Scientist: The target is a bacterial cupin domain protein: MLIDFEQLDETEIKNFYGGTQSTYARMFADESNRIMRGRLAPGASIGPHTHETGSEIIFILSGTGKAFCGGATEALTPGMCHYCPKGHTHSLTADGAEALVFFAVVPQQ

The starting nanobody, numbered sequentially, is: QLQLVESGGGLVQAGGSMRLSCAASRNIPFLSMGWHRQAPGKQRELVAKILEVVPSYADSVKGRFTISRDNTKNTVYLQMNSLKVEDTAVYYCAAYRQSTKVDYWGQGTQVTVSS

Backbone model:
């Protein structure tokens, strides 16, 4: 099965989980996974939230940002992978001059 | 195969309220869910949609209808208040693997609003 994100509509999610500005996402989901390519404009954020039934894996494609997870702040640059384990709370912020573009999977666990 | 089963439809007087339920055969927390309706002689139209926890509504139902989900019960709800005769339709539960295309339909439940 191929997921071509260029063929998916981009959805604007304003103040996602209480964050700033909007998350723009191209999403596919089934019973087992949510799969997306997302972007945050400079200064935008996804607010703190807990993954109760799965984890989240976020691979940085371009731009820079930070995640807060497990009591630590994580600086994120392209090629890095942020992993939020099941039951943990995390947030994500774009802190560079460019949009933070990322690939993310939420697998059910 | 994911199956969607609607319940709660029936006859109601204008100005009344009704709650529709849609039970999913599997745990589907990641799928967007929605309600569509088809009045006699009309095209099927989107009524309400919930992307994870973010609801959206057709203009004709804003302020009167509320979509919600309970993932512990694999169920999506449509609370319909201040019903009008124009709300008479077959209401279909829908599930989306993508943001715009319905991948799974329920069988529908009739809602009839009498004056």
């Amino acid at each position: 099965m191929l997921i071509d994100f260029e063929q998916l509509d981009e959805t604007e999610i304003k103040n996602f989980y209480g964050g700033t500005q909007s998350t723009y996402a191209r999403m596919f989901a089934d019973e087992s996974n949510r799969i997306m390519r997302g972007r945050l404009a400079p200064g935008a954020s996804i607010g703190p939230h807990t993954h109760e039934t799965g984890s989240e894996i976020i691979f940085i494609l371009s731009g820079t940002g930070k995640a807060f997870c497990g009591g630590a702040t994580e600086a994120l640059t392209p090629g890095m992978c942020h992993y939020c384990p099941k039951g943990h709370t995390h947030s994500l912020t774009a802190d560079g001059a460019e949009a933070l573009v990322f690939f993310a999977v939420v697998p059910q666990q | 195969q994911l199956q969607l089963v609607e319940s709660g439809g029936g006859l109601v007087q204008a100005g009344g309220s009704m709650r529709l339920s849609c039970a999913a055969s599997r745990n589907i927390p990641f799928l967007s869910m929605g309600w569509h309706r088809q009045a006699p002689g009309k095209q099927r139209e989107l009524v309400a949609k919930i992307l994870e926890v973010v609801p959206s509504y057709a203009d004709s139902v804003k302020g009167r209808f509320t979509i919600s989900r309970d993932n512990t019960k694999n169920t999506v709800y449509l609370q319909m208040n201040s019903l009008k005769v124009e709300d008479t339709a077959v209401y279909y539960c829908a599930a989306y693997r993508q943001s715009t295309k319905v991948d799974y339909w329920g069988q529908g439940t009739q809602v009839t609003v009498s004056s």

Colleague: Every structure and binding effect we discuss is computed, not measured.

Scientist: What do p.Asn27Asp and p.Phe30Trp do in the binder's CDR1? Asn27 grazes target Glu31 and Gln108, while Phe30 rests against target Ser32, Asn33, Arg34 and Val106 through Gln108.

Colleague: They are expected to reduce affinity. No reliable pose emerges, though tryptophan may be too bulky here.

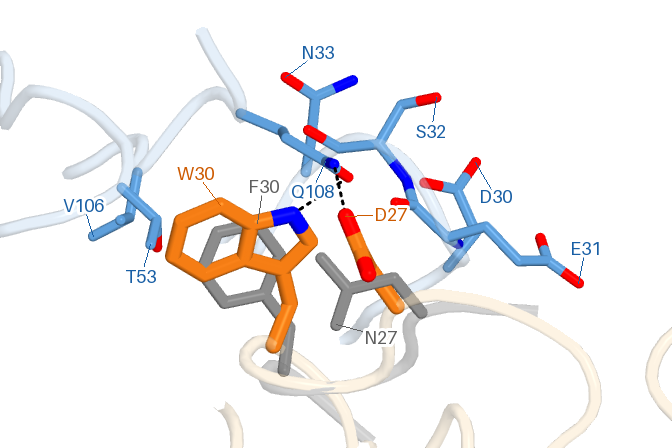
Substitutions p.Asn27Asp and p.Phe30Trp, old side chains gray and new orange, beside target Glu31, Val106 and Gln108 in blue. Dashes in these pictures mark polar contacts in a single prediction; the text goes by what most predictions agree on, which may be fewer bonds.

Scientist: And p.Phe30Leu with p.Leu51Phe? In CDR2, Leu51 touches target Thr11, Ile13 and Met27.

Colleague: This variant is predicted to bind more tightly and becomes the current lead. Leu30 gains a backbone hydrogen bond to target Arg34. Phe51 trades target Thr11 for Phe16 and Arg34, while binder Val53 and Val54 reach target Tyr17 and Phe16. The ring plausibly fills this largely hydrophobic patch better, but either substitution could be responsible.

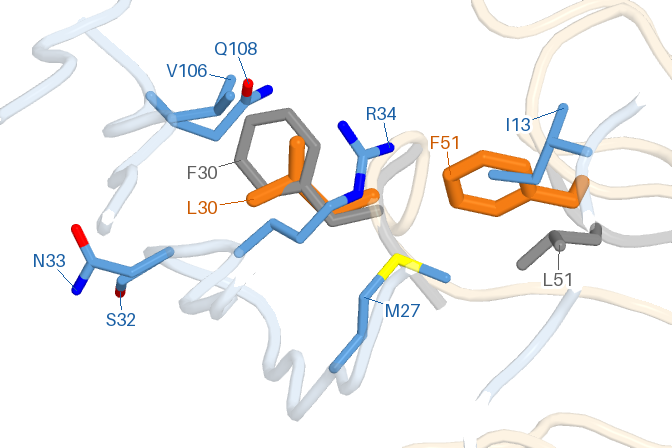
Substitutions p.Phe30Leu and p.Leu51Phe with target Ile13, Met27 and Arg34.

Scientist: What about isoleucine at both sites beside target Arg34, p.Leu30Ile and p.Phe51Ile?

Colleague: That is far inferior by the score. Ile30 holds only target Arg34, and Ile51 only Ile13 and Met27. Isoleucine's shape seems to cover less of each patch.

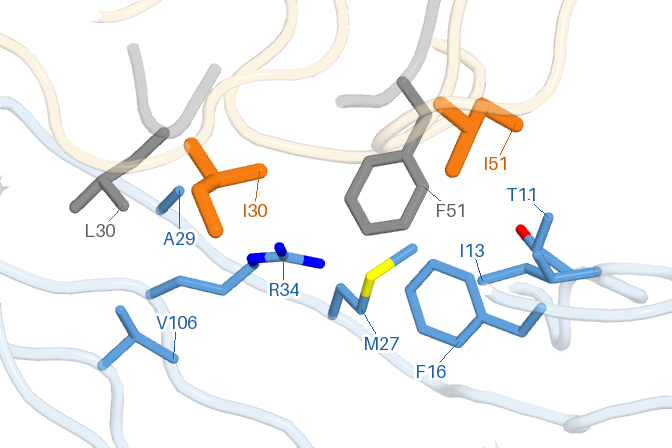
Substitutions p.Leu30Ile and p.Phe51Ile with target Phe16, Arg34 and Val106.

Scientist: How do p.Glu52Ile and p.Val54Leu fare in CDR2? Glu52 hydrogen-bonds to target Tyr17 and forms a salt bridge with Arg34; Val54 touches target Phe16.

Colleague: Predicted binding is weaker. Ile52 meets target Phe16, Met27 and Arg34, but both polar links vanish, as does Leu30's hydrogen bond, and Leu54 finds no lasting contact. Hydrophobic packing probably cannot repay those losses.

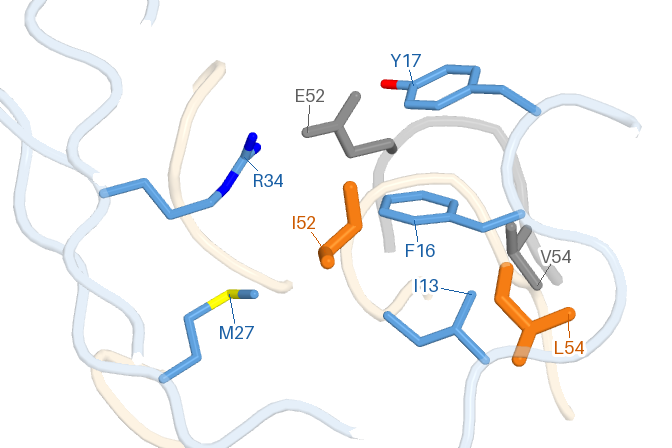
Substitutions p.Glu52Ile and p.Val54Leu with target Phe16, Tyr17 and Arg34.

Scientist: Take p.Asn27Leu and p.Leu30His. Asn27 only skims the surface, whereas Leu30 lies against target Asn33, Arg34, Val106 and Gln108.

Colleague: By the score, the pair is inferior to the current lead. Leu27 reaches target Gln108, and His30 hydrogen-bonds to the backbone of target Val106 and Gln108, giving up the bond to Arg34. Burying a polar ring may cost more than those bonds return.

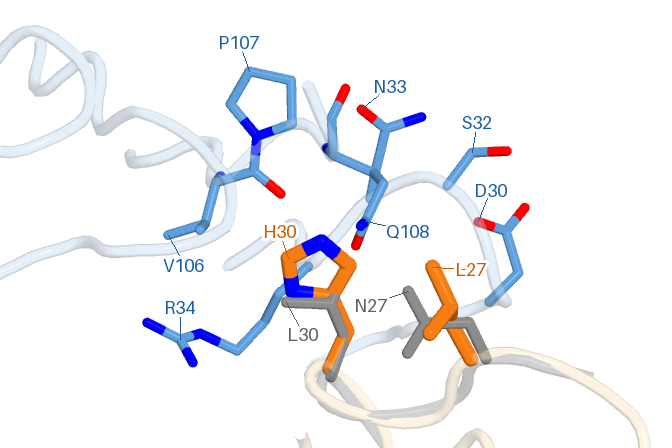
Substitutions p.Asn27Leu and p.Leu30His with target Arg34, Val106 and Gln108.

Scientist: What of p.Leu30Val at that same patch, with p.Ser99Tyr in CDR3? Ser99 hydrogen-bonds to target Thr11.

Colleague: Affinity is expected to fall. Tyr99 leans on target Thr11 and Met27 without that bond, and Val30 loses target Asn33 and the Arg34 hydrogen bond. Valine may be too short.

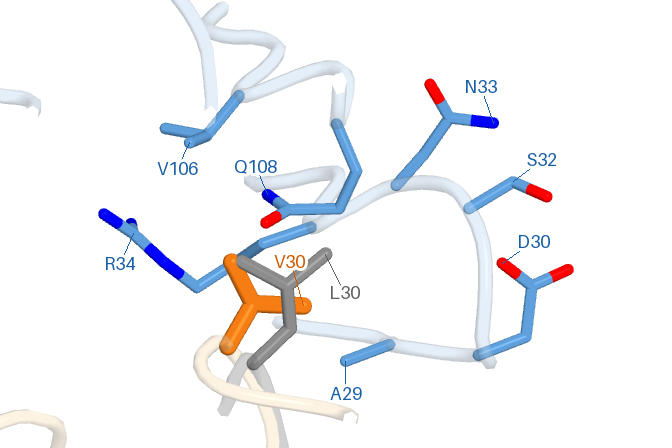
Substitution p.Leu30Val with target Asn33, Arg34 and Val106.

Scientist: This round pairs p.Arg97Leu with p.Ser99Arg, again replacing the serine at target Thr11. In CDR3, Arg97 touches target Phe28 and Ala29, bonding backbone to backbone with the latter.

Colleague: The variant is predicted to bind more weakly. Leu97 keeps the backbone bond, and Arg99 bonds to target Thr11 while reaching Ile13 and Met27. However, packing against target Ala29 lapses, as does Leu30's against target Arg34, which may outweigh the gains.

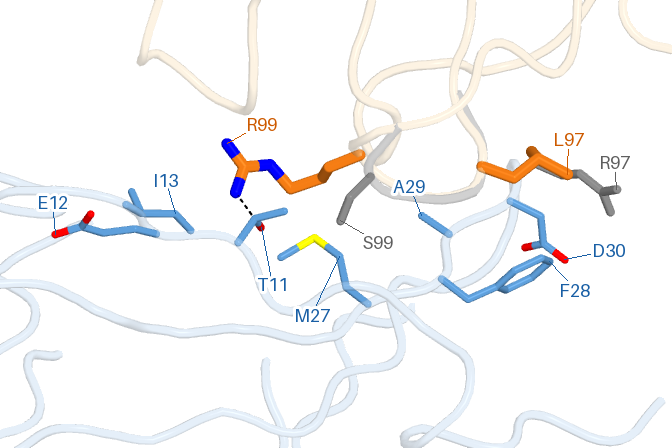
Substitutions p.Arg97Leu and p.Ser99Arg with target Thr11, Met27 and Phe28.

Scientist: Suppose we take p.Phe51Leu and p.Gln98Ser? Phe51 spans target Ile13, Phe16, Met27 and Arg34, and CDR3's Gln98 touches target Leu8.

Colleague: That should reduce predicted affinity. Leu51 loses target Phe16 and Arg34, Ser98 hardly reaches the target, and binder Leu30 and Ser99 lose their hydrogen bonds. The smaller side chains probably loosen the fit.

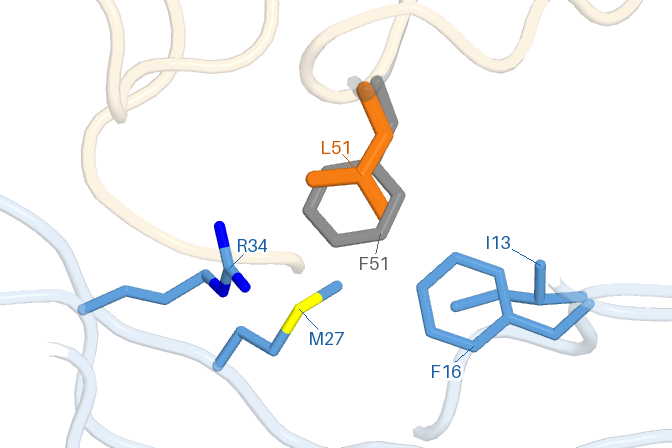
Substitution p.Phe51Leu with target Ile13, Phe16, Met27 and Arg34.

Scientist: And p.Leu30Gln with p.Arg97Trp, replacing the leucine by target Val106 and the arginine by target Phe28?

Colleague: Much weaker binding is predicted. The nanobody cannot be placed confidently, so contacts offer no explanation.

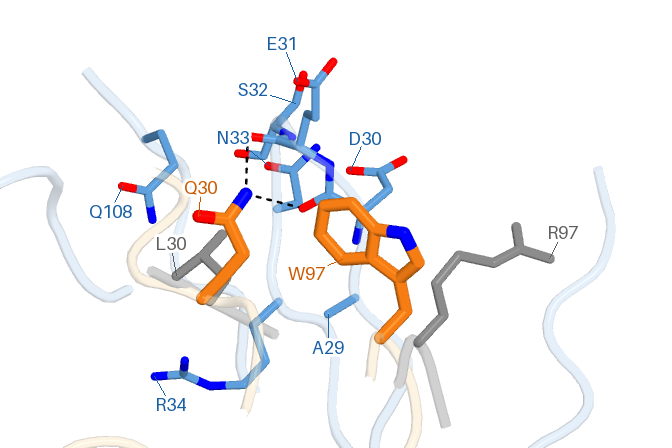
Substitutions p.Leu30Gln and p.Arg97Trp with target Ala29, Asn33 and Arg34.

Scientist: What happens with p.Ile28Lys and p.Gln98Ile? CDR1's Ile28 brushes target Glu31, and Gln98 sits against target Leu8.

Colleague: They are expected to reduce affinity sharply. Lysine near a glutamate might look attractive, but there is no dependable pose to show a salt bridge or explain the loss.

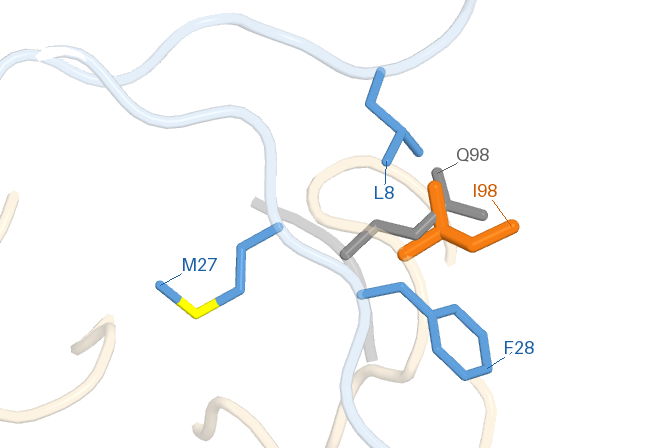
Substitution p.Gln98Ile with target Leu8, Met27 and Phe28.

Scientist: How about p.Arg97Lys and p.Thr100Val in CDR3? Arg97 lies along target Phe28 and Ala29, and Thr100 hydrogen-bonds to target Asp9.

Colleague: Predicted affinity is about unchanged, so the current lead stays. Lys97 retains target Phe28 and the Ala29 backbone bond, while Val100 touches target Asp9 without a hydrogen bond. The threonine hydroxyl therefore seems dispensable.

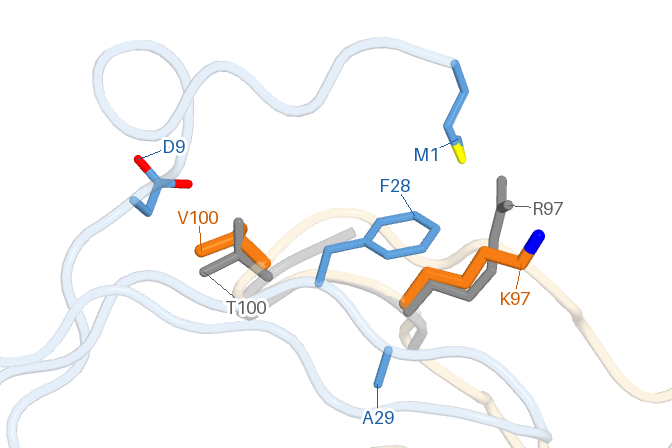
Substitutions p.Arg97Lys and p.Thr100Val with target Asp9, Phe28 and Ala29.

Scientist: Consider p.Asn27Thr and p.Phe51Thr. Asn27 sits at the interface's edge, and Phe51 covers the patch around target Phe16.

Colleague: The result is far inferior by the score, with no trustworthy pose. Small, polar threonine would plausibly leave that patch uncovered, though its effect isn't isolated.

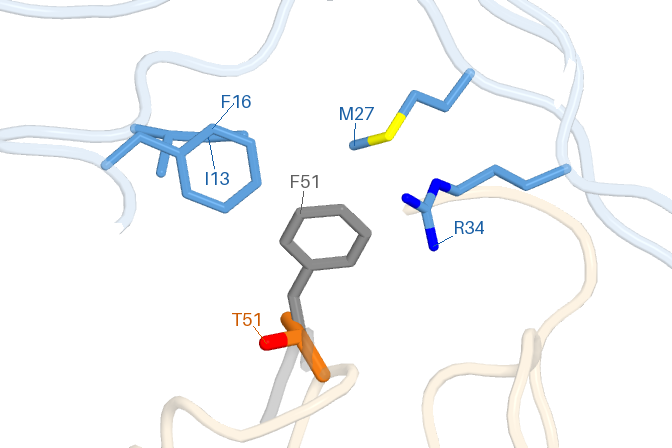
Substitution p.Phe51Thr with target Ile13, Phe16 and Met27.

Scientist: What do p.Pro29Val and p.Ser56Glu give? CDR1's Pro29 grazes target Arg34, Thr53 and Gln108; CDR2's Ser56 has no stable contact.

Colleague: They are expected to enhance affinity, and both join the current lead. Their contacts are essentially unchanged and don't explain the gain. Altered loop flexibility or charge is only a guess.

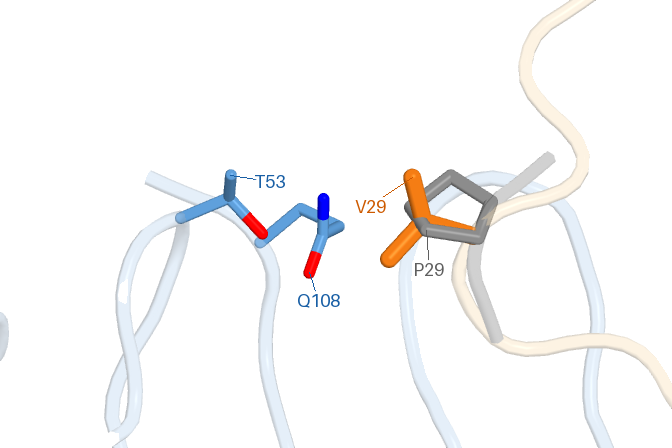
Substitution p.Pro29Val with target Thr53 and Gln108.

Scientist: And p.Leu30Asp with p.Leu31Asn in CDR1? Leu30 now touches target Ser32 as well as its earlier partners, and Leu31 meets target Ala29 and Asp30.

Colleague: This variant is predicted to bind far more weakly, and no convincing pose appears. Short polar side chains probably prefer water to the surfaces the leucines cover.

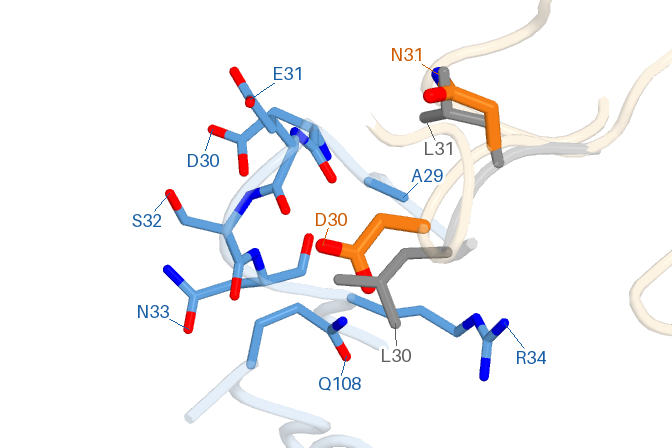
Substitutions p.Leu30Asp and p.Leu31Asn, laid onto the earlier design's pose, with target Ala29, Asp30 and Arg34.

Scientist: What about p.Ser32Thr and p.Ser99Ala? The binder's Ser32, in CDR1, makes no persistent contact, while Ser99 bonds to target Thr11.

Colleague: The pair is superior by the score and is carried forward. Thr32 still has no steady partner, Ala99 nestles against target Thr11, and binder Val29 settles onto target Gln108. Compact packing may serve as well as the lost hydrogen bond, or Thr32 may adjust its loop.

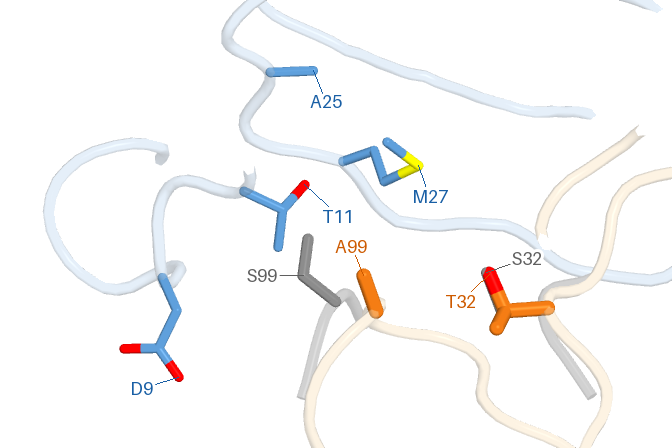
Substitutions p.Ser32Thr and p.Ser99Ala with target Asp9, Thr11 and Met27.

Scientist: How do p.Asn27Asp and p.Phe51Leu fare together? Asn27 still skims target Glu31 and Gln108, and Phe51 covers the same patch around target Phe16.

Colleague: Weaker binding is predicted. Asp27 touches target Glu31 and hydrogen-bonds to Gln108, but binder Arg26 loses its salt bridge to target Glu31, perhaps disturbed by the added charge. Leu51 again loses target Phe16 and Arg34, which likely contributes.

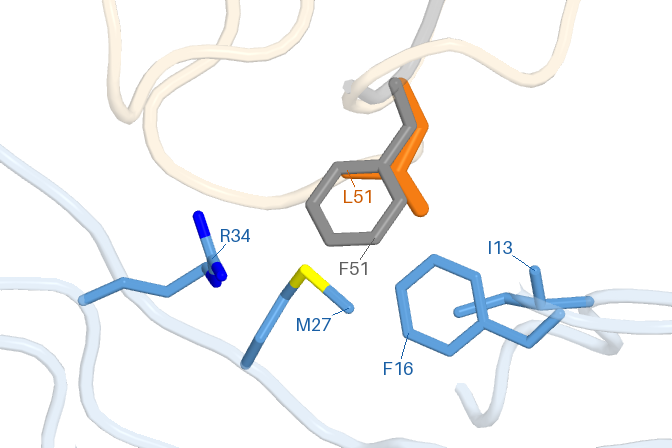
Substitution p.Phe51Leu with target Phe16, Met27 and Arg34.

Scientist: Which design comes out best overall?

Colleague: The one carrying p.Pro29Val, p.Phe30Leu, p.Ser32Thr, p.Leu51Phe, p.Ser56Glu and p.Ser99Ala. It is predicted to bind far more tightly than the start, with moderate confidence in its modelled interface: QLQLVESGGGLVQAGGSMRLSCAASRNIVLLTMGWHRQAPGKQRELVAKIFEVVPEYADSVKGRFTISRDNTKNTVYLQMNSLKVEDTAVYYCAAYRQATKVDYWGQGTQVTVSS

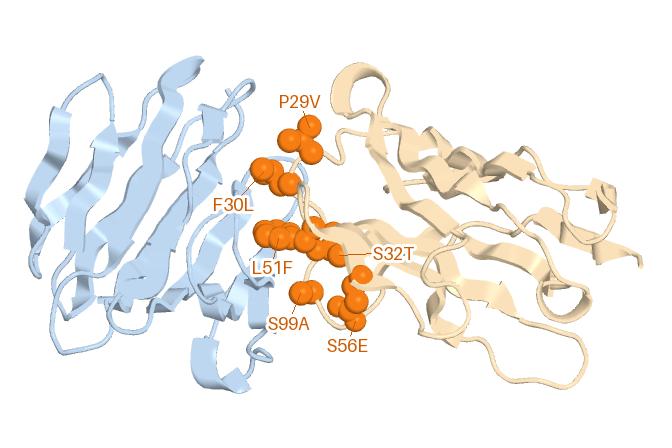
The final complex, with the target pale blue, the binder pale orange and side chains that differ from the start as orange spheres.

Scientist: So what does this target want from a binder?

Colleague: Substitutions come in pairs here, so individual preferences are inferred. The predictions favor leucine at binder position 30, against target Asn33, Arg34 and Val106, and phenylalanine at 51, across target Ile13, Phe16, Met27 and Arg34. They favor keeping Leu31's packing and two salt bridges, binder Glu52 to target Arg34 and binder Arg26 to target Glu31.

In CDR3, they favor arginine or lysine at 97 along target Phe28 and Ala29, glutamine at 98 against target Leu8, and a small residue at 99 by target Thr11. They disfavor polar, beta-branched or very bulky residues at 30, smaller side chains at 51, and trading Glu52's charge for hydrophobic contact.